# Mutating a minibinder against a clostridial helix-turn-helix protein

The target was a helix-turn-helix domain-containing protein from Clostridia.

Target sequence: MDYMTLKEASEKWGVSIRQINYYCAGGRIPGAVKVATIWLLPKDAEKPVDMRTKQGKEQKNAKDTLC

Starting minibinder: SLALALTERDEGGNVIHEMSLTGASPFIQKLLAKAWAEQTALKVSDSPKAKSLTQRVFVNGKRLVTITRRKDKNGDFVLSPKDIADIEAAIDAD

Predicted complex (target, then binder):
């Protein structure tokens, strides 16, 4: 299995390394592994749903429902 | 040759981040060292307006690699070709 770094994924997807780190910590990237203290992703990994999209926001930020 | 130890220190000499590997080929050491440097930048506390980041990385306790980099268009601090060459040379020097 070939792996890529967060920087490589950032260049591929146009998403900041910070955001991809959040994806990894949230389990949003199947096959992502943490080696020592760093994340590596499968080279064929696909970009998860953008949390800033309308659909992604509704799944996470339903504050009226959470209350 | 199969072991790598990385320590980032601030200007006061305090350890900020560290990582060690055993049983890793030089190819793997270089891959992980670059990834480590990129990802430790996420954990450095700085002001939102910071334009550059300087990391002082000691390779195997002896070789200082000073990485200075600027934010890219995504707001990430990226390694330059010089920074990559310095990290790889420090690993090769053992």
């Amino acid at each position: 299995m070939d792996y890529m770094t967060l920087k490589e994924a950032s260049e591929k997807w146009g998403v900041s390394i910070r955001q991809i780190n959040y994806y990894c910590a949230g389990g949003r990237i199947p096959g992502a592994v943490k080696v020592a203290t760093i994340w590596l992703l499968p080279k064929d990994a696909e970009k998860p749903v953008d949390m800033r999209t309308k659909q992604g926001k509704e799944q996470k930020n339903a504050k009226d429902t959470l209350c | 040759s199969l072991a790598l130890a990385l320590t980032e220190r601030d200007e006061g000499g305090n350890v900020i981040h560290e990582m060690s590997l055993t049983g890793a080929s030089p190819f793997i050491q270089k891959l992980l060292a670059k990834a480590w440097a990129e990802q430790t930048a996420l954990k450095v506390s700085d002001s939102p307006k910071a334009k550059s980041l300087t990391q002082r990385v000691f390779v195997n306790g002896k070789r200082l690699v000073t990485i200075t980099r600027r934010k890219d268009k995504n707001g990430d601090f990226v390694l330059s070709p010089k920074d990559i060459a310095d990290i790889e040379a420090a690993i090769d020097a053992d």

All structures and binding outcomes described here were predicted by computer, and none was measured in a laboratory.

## Round 1: Asp76Tyr

The binder mutation Asp76Tyr ranked worse than the starting design, which remained the parent. Asp76 sat in a loop against the target's Ser16 and Ile17 and made a hydrogen bond to the Ile17 backbone. A small carboxylate is a good partner for an exposed backbone NH, and a bulky tyrosine probably could not take over that job. The variant could not be placed reliably on the target, so its own contacts were unknown.

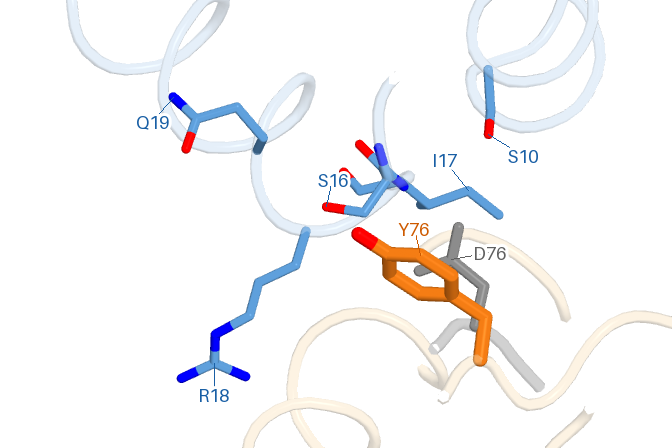
Asp76Tyr with the variant laid onto the parent's pose, showing the old side chain in gray, the new one in orange and target residues, including Ser16, Ile17 and Arg18, in blue. Here and below, any dashes link polar atoms that lie close in one sampled model; a bond that most other predictions lack is treated as absent in the text.

## Round 2: Phe27Glu

With Phe27Glu, in the binder's first helix, the design ranked far better and became the parent. Phe27 had made no consistent contact with the target, and the glutamate only grazed the target's Met1.

More happened nearby. Binder Ile28 settled against target Met1, and binder Leu31 against target Met1 and Tyr3. Meanwhile, the binder's Met19, Leu32 and Val78 lost their respective contacts with the target's Ala36, Ile38 and Lys7. Replacing an unused aromatic ring with a water-friendly side chain may have favored a different seating of the helix, since the glutamate's own contact seemed too slight to explain so large a gain.

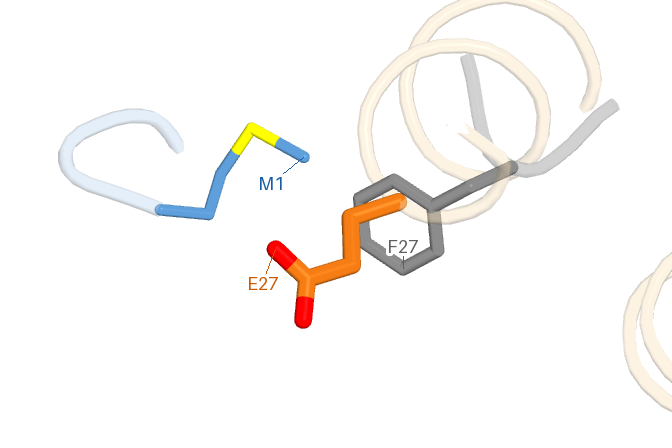
Phe27Glu on the binder, shown with the target's Met1.

## Round 3: Leu32Val and Ala35Gly

Leu32Val and Ala35Gly, made together in the binder's first helix, ranked far worse than the parent and were dropped. Val32 still met the target's Val35, as the leucine had. Ala35 had lain lightly against the target's Thr5, Ile38, Trp39 and Leu40, whereas glycine brushed only Thr5 and Ile38.

Elsewhere, binder Ile28 and Leu31 came away from target Met1, and binder Asp76 lost the salt bridge it made with target Arg18 in this parent. The binder's Met19 and Leu21 picked up contacts around target Val35 and Ala36. Both new residues are smaller and less suited to a helix than those they replaced, so either could have unsettled it.

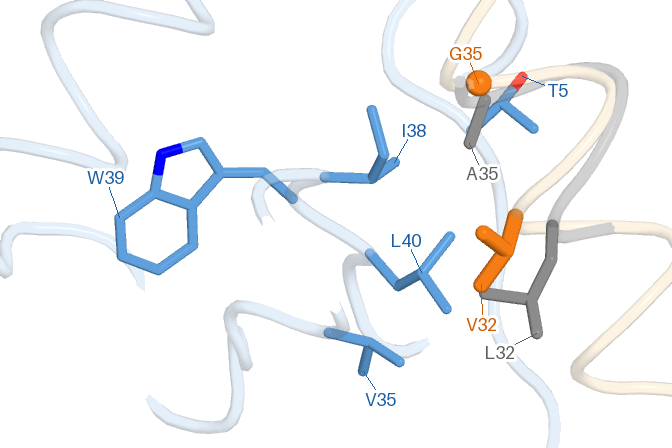
Leu32Val and Ala35Gly beside the target's Thr5, Val35, Ile38, Trp39 and Leu40.

## Round 4: Leu4Ile and Arg69Thr

This round paired Leu4Ile, in the binder's first strand, with Arg69Thr, in its fourth. The variant ranked far worse, and the parent stayed. Leu4 had skimmed the target's Val35, Ala36 and Ile38, while the isoleucine made no lasting contact. Position 69 had none before or after.

The other losses were scattered: binder Leu31 left target Met1, binder Glu38 lost its hydrogen bond to the backbone of target Lys7, and binder Ile84 no longer rested on that lysine. This suggested an indirect effect through the binder's fold, although this round alone could not say which mutation was responsible.

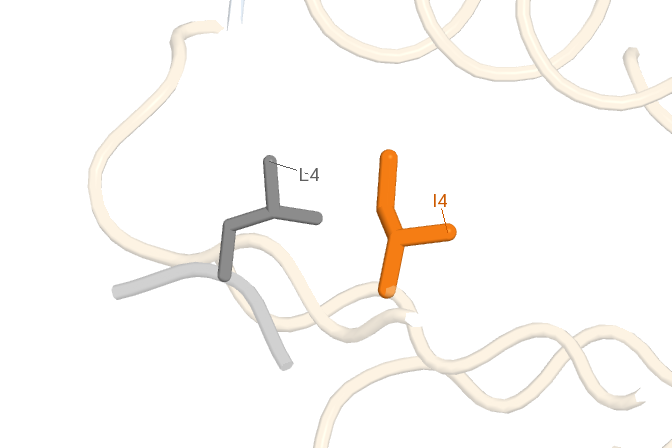
Leu4Ile with the parent laid onto the variant's pose, where no target residue was near enough to draw.

## Round 5: Leu32Lys and Asp76Gln

Combining Leu32Lys in the binder's first helix with Asp76Gln in the loop gave a design that ranked far worse, so neither was kept. In the parent, Leu32 lay against the target's Val35, and Asp76 formed a salt bridge with the target's Arg18. No dependable binding arrangement emerged for the variant. Putting a charge beside a hydrophobic patch and removing the charge that paired with the arginine were both plausible causes.

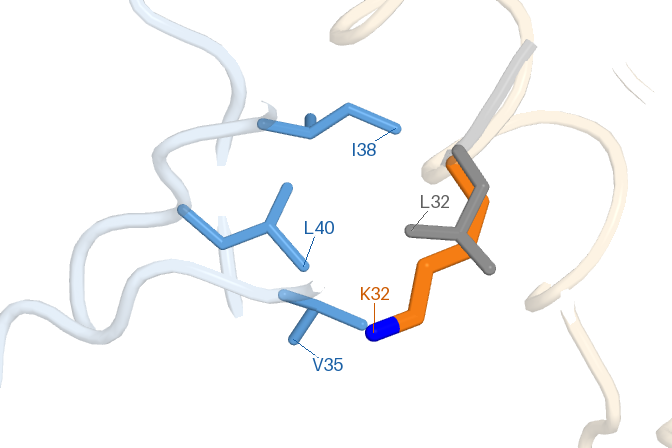
Leu32Lys, drawn with the target's Val35, Ile38 and Leu40.

## Round 6: Ile28Met and Asp94Gln

Ile28Met in the first helix and Asp94Gln at the binder's C-terminus together ranked better, and both passed into the new parent. Met28 lay against the target's Met1, as the isoleucine had, and the neighboring binder Glu27 now made fuller contact with that residue. Position 94 had no regular target partner in either form.

Methionine is more flexible than isoleucine and more comfortable in a helix, which may have improved the fit around the target's N-terminus. However, Asp94Gln also changed the binder's net charge, and neither mutation was tried alone.

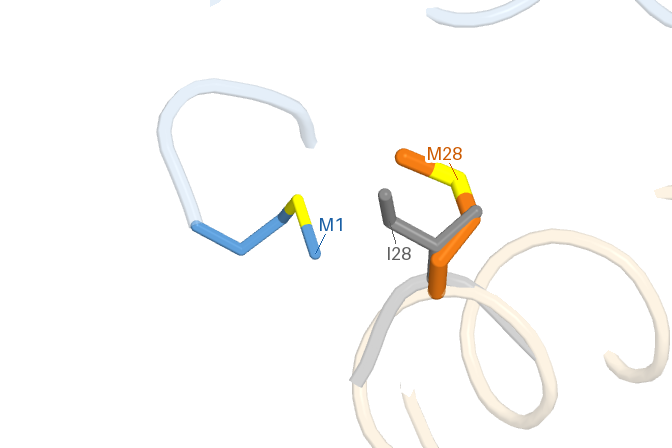
Ile28Met next to the target's Met1.

## Round 7: Leu4Ile

On its own, the binder mutation Leu4Ile ranked about the same as the parent and was not adopted. The leucine's glancing contacts with the target's Val35, Ala36 and Ile38 gave way to firmer packing against Ala36, so this strand position apparently accepted either isomer. That pointed to Arg69Thr, or to the combination, as the trouble in round 4, with the caveat that the parent had changed in between.

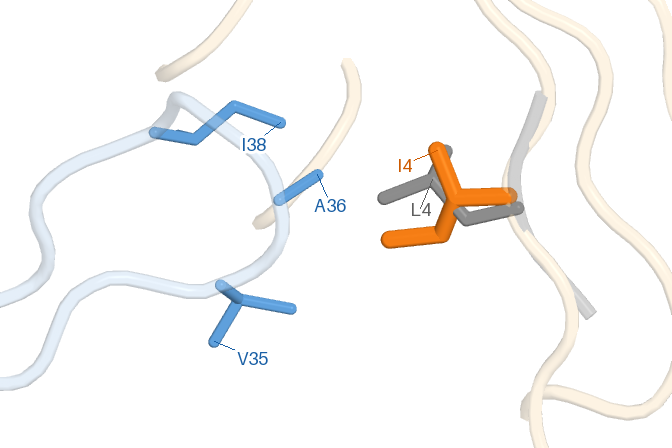
Leu4Ile with the target's Val35, Ala36 and Ile38.

## Round 8: Gln39Leu

Gln39Leu, in the binder's first helix, ranked far worse and was discarded. The glutamine had nestled among the target's Leu6, Ile38 and Trp39 while hydrogen bonding to the Trp39 backbone. Leucine kept none of this and made only a faint contact with target Thr37.

Along the helix, binder Glu27 and Met28 left target Met1, and binder Leu42 left target Arg18. New contacts from binder Leu32 to target Leu40 and from binder Glu38 to target Thr5 did not compensate. Despite its hydrophobic lining, the site seemed to need the reach and polar tip of glutamine.

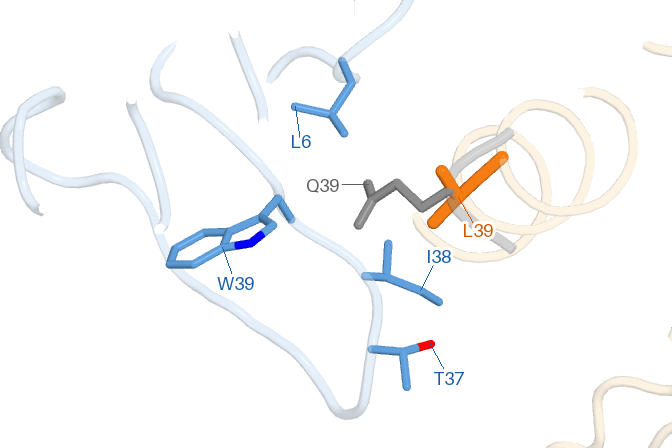
Gln39Leu and the target residues Leu6, Thr37, Ile38 and Trp39.

## Round 9: Asp76Trp

The design carrying Asp76Trp in the binder's loop ranked worse, leaving the parent in place. The salt bridge to the target's Arg18 disappeared, and the tryptophan found no stable partner. Binder Glu27 also lost its packing against target Met1. Tryptophan can stack against arginine, but no such contact appeared here. As in round 1, a large aromatic ring looked like a poor substitute for a small acid.

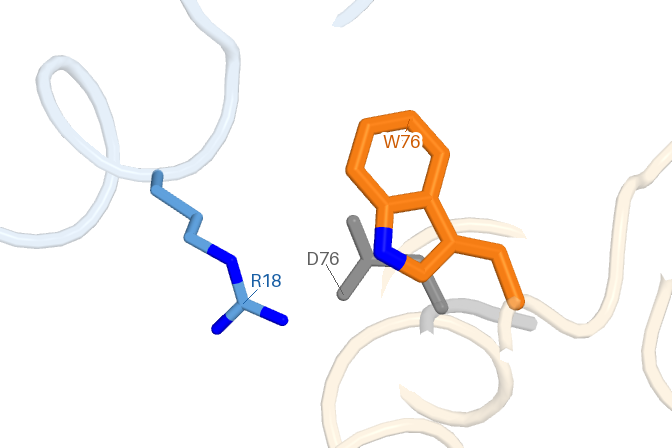
Asp76Trp, shown with the target's Arg18.

## Round 10: Glu38Phe

After Glu38Phe, in the binder's first helix, the design ranked far worse, and the glutamate was retained. Glu38 had rested against the target's Leu6 and Lys7 and hydrogen bonded to their backbone. These residues lay at the start of a target helix, where free NH groups typically welcome a carboxylate. Phenylalanine cannot accept those bonds, which was the likely problem, though the variant's position on the target was too uncertain to interpret.

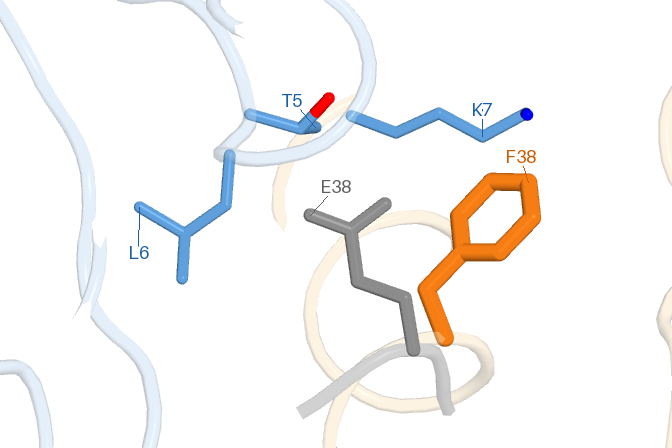
Glu38Phe alongside the target's Thr5, Leu6 and Lys7.

## Round 11: Pro81Asp

Pro81Asp, in the binder's second helix, ranked better and was carried forward as the new parent. The proline had no persistent target contact, whereas the aspartate formed a salt bridge with the target's Lys7. It also came close to the like-charged target Glu11, and binder Glu38 stopped packing against Lys7 while keeping its backbone hydrogen bonds. The new charge pair apparently outweighed those costs.

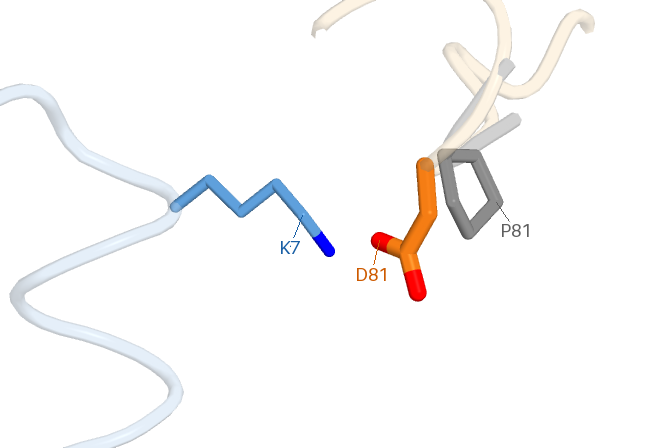
Pro81Asp with the target's Lys7.

## Round 12: Ile84Lys

Ile84Lys, one turn further along the binder's second helix, ranked far worse than the parent and was rejected. The isoleucine had offered a hydrophobic surface to the target's Lys7, which the new lysine scarcely reached. Salt bridges from binder Asp81 to target Lys7 and from binder Lys34 to target Glu8 were lost, although binder Glu38 regained its packing against Lys7. The added positive charge probably repelled the target lysine, and it may also have competed for Asp81.

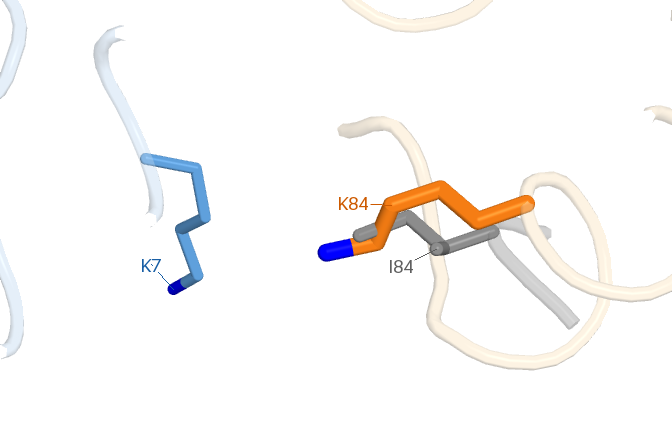
Ile84Lys, drawn with the target's Lys7.

## Round 13: Glu38Phe

Glu38Phe was tried on the parent that now carried Asp81. It again ranked far worse and was set aside. This time the ring could be seen lying against the target's Lys7, but the hydrogen bonds to the backbone of target Leu6 and Lys7 were gone. So was the salt bridge from binder Asp81 to Lys7. Binder Ala35 gained contact with target Thr5, yet extra packing evidently could not replace the polar interactions.

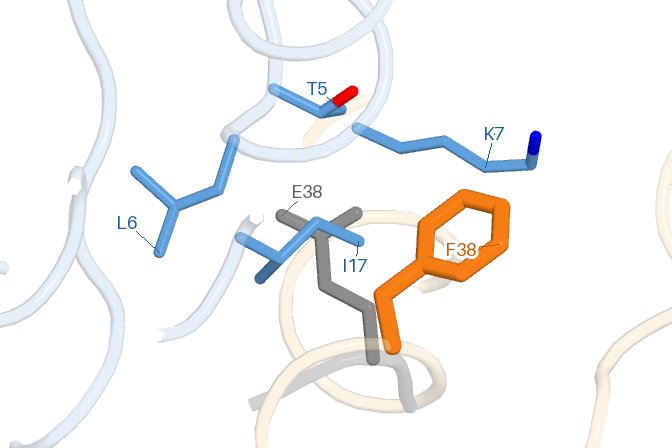
Glu38Phe among the target's Thr5, Leu6, Lys7 and Ile17.

## Round 14: Gln39Met

With Gln39Met in its first helix, the binder ranked far worse, so the parent was unchanged. Methionine preserved the packing against the target's Leu6, Ile38 and Trp39 but lacked the hydrogen bond to the Trp39 backbone. Next door, binder Glu38 lost its hydrogen bond and packing with target Leu6, and binder Leu31 left target Met1. Added contacts with the target's Thr5, Lys7 and Ala36 did not rescue the design.

This was a cleaner comparison than the leucine in round 8. The site was still occupied, so the missing hydrogen bond was the likeliest explanation common to both.

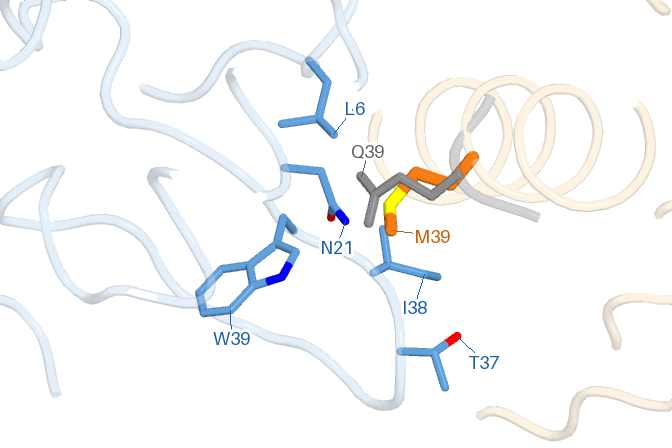
Gln39Met with the target's Leu6, Asn21, Thr37, Ile38 and Trp39.

## Round 15: Ala35Ser

Ala35Ser, in the binder's first helix, left the ranking essentially level, and the parent kept its alanine. Serine made the same light contacts with the target's Thr5, Ile38, Trp39 and Leu40. Binder Leu32 gained packing against target Leu40, and binder Glu38 against target Lys7. There seemed to be room for a hydroxyl here, but it found no hydrogen-bonding partner on the target.

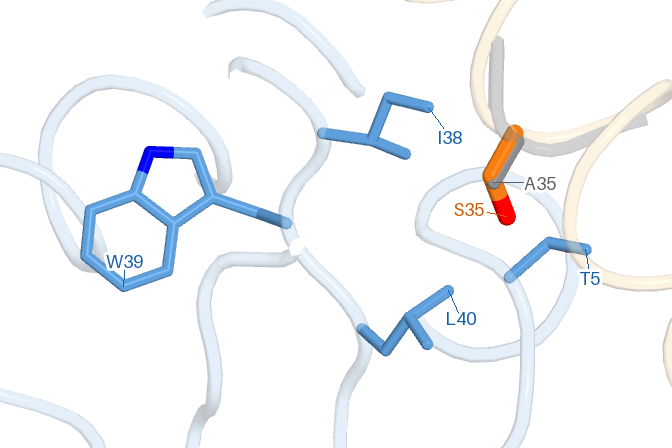
Ala35Ser beside the target's Thr5, Ile38, Trp39 and Leu40.

## Round 16: Glu38Phe and Gln39Leu

The double mutation of Glu38Phe and Gln39Leu in the binder's first helix ranked far worse and went no further. It removed the side chains that hydrogen bonded to the backbone of the target's Leu6, Lys7 and Trp39, and the prediction settled on no trustworthy complex. Each mutation had been very costly alone, and nothing suggested that a joint hydrophobic patch could stand in for the polar pair.

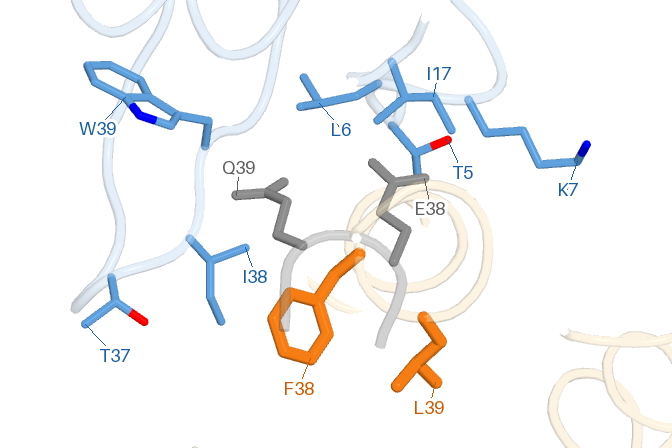
Glu38Phe and Gln39Leu with the variant laid onto the parent's pose, near target residues including Leu6, Lys7, Ile38 and Trp39.

## Round 17: Asp46Ala

Asp46Ala, toward the end of the binder's first helix, ranked worse, and the parent stood. The aspartate had formed a salt bridge with the target's Arg18, while alanine made no sustained contact. Binder Glu38 gained packing against target Lys7, and binder Asp81 was no longer close to target Glu11, but neither change offset the loss. Binder Asp46 therefore seemed useful even with Asp76 available to the same arginine.

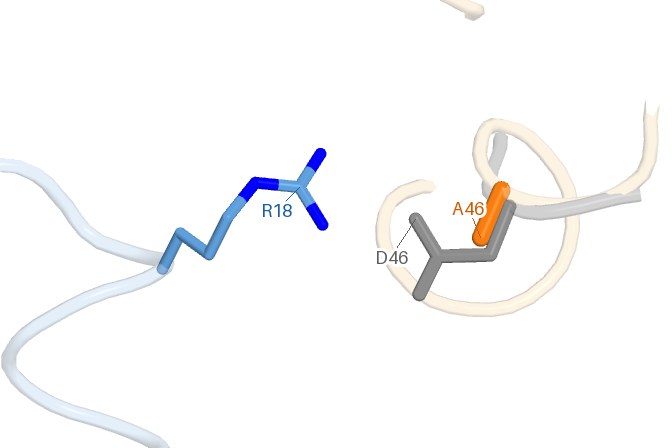
Asp46Ala, shown with the target's Arg18.

## The best design

The parent established in round 11 was the best overall. It carried Phe27Glu, Ile28Met, Pro81Asp and Asp94Gln, ranked far better than the starting design and had a confidently predicted interface.

Final sequence: SLALALTERDEGGNVIHEMSLTGASPEMQKLLAKAWAEQTALKVSDSPKAKSLTQRVFVNGKRLVTITRRKDKNGDFVLSDKDIADIEAAIDAQ

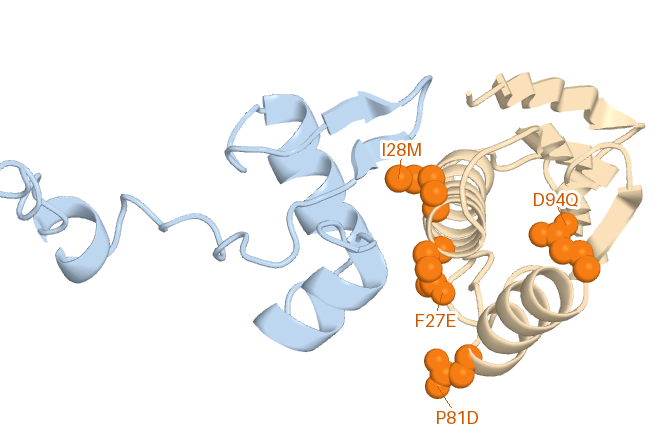
The whole final complex, with the target in pale blue, the binder in pale orange and the side chains that differ from the start as orange spheres.

## What this target wants from a binder

The predictions favored a binder helix anchored to the target's backbone by polar side chains. Binder Glu38 bonded to target Leu6 and Lys7, and binder Gln39 to target Trp39. Every hydrophobic replacement tried at these positions ranked far worse, even one that kept the local packing.

Around those anchors, the favored design used nonpolar contacts. Binder Met28 and Leu31 covered the target's N-terminus, binder Leu32 met target Val35, and binder Ile84 supported target Lys7. Binder Trp36 lay against target Ile38, and binder Leu42 against target Ile17, Arg18 and Asn21, though neither was mutated. Binder position 35 accepted alanine or serine, and position 27 did far better with glutamate than with phenylalanine, probably indirectly.

The predictions also favored complementary charges: binder Asp46 and Asp76 for target Arg18, and binder Asp81 for target Lys7. Binder Lys34 paired with target Glu8 as well, but was not tested directly. The changes to avoid for predicted binding were removing the backbone-bonding groups at binder positions 38 and 39, trading the acids near target Arg18 for alanine or aromatic rings, and placing a positive charge beside target Lys7.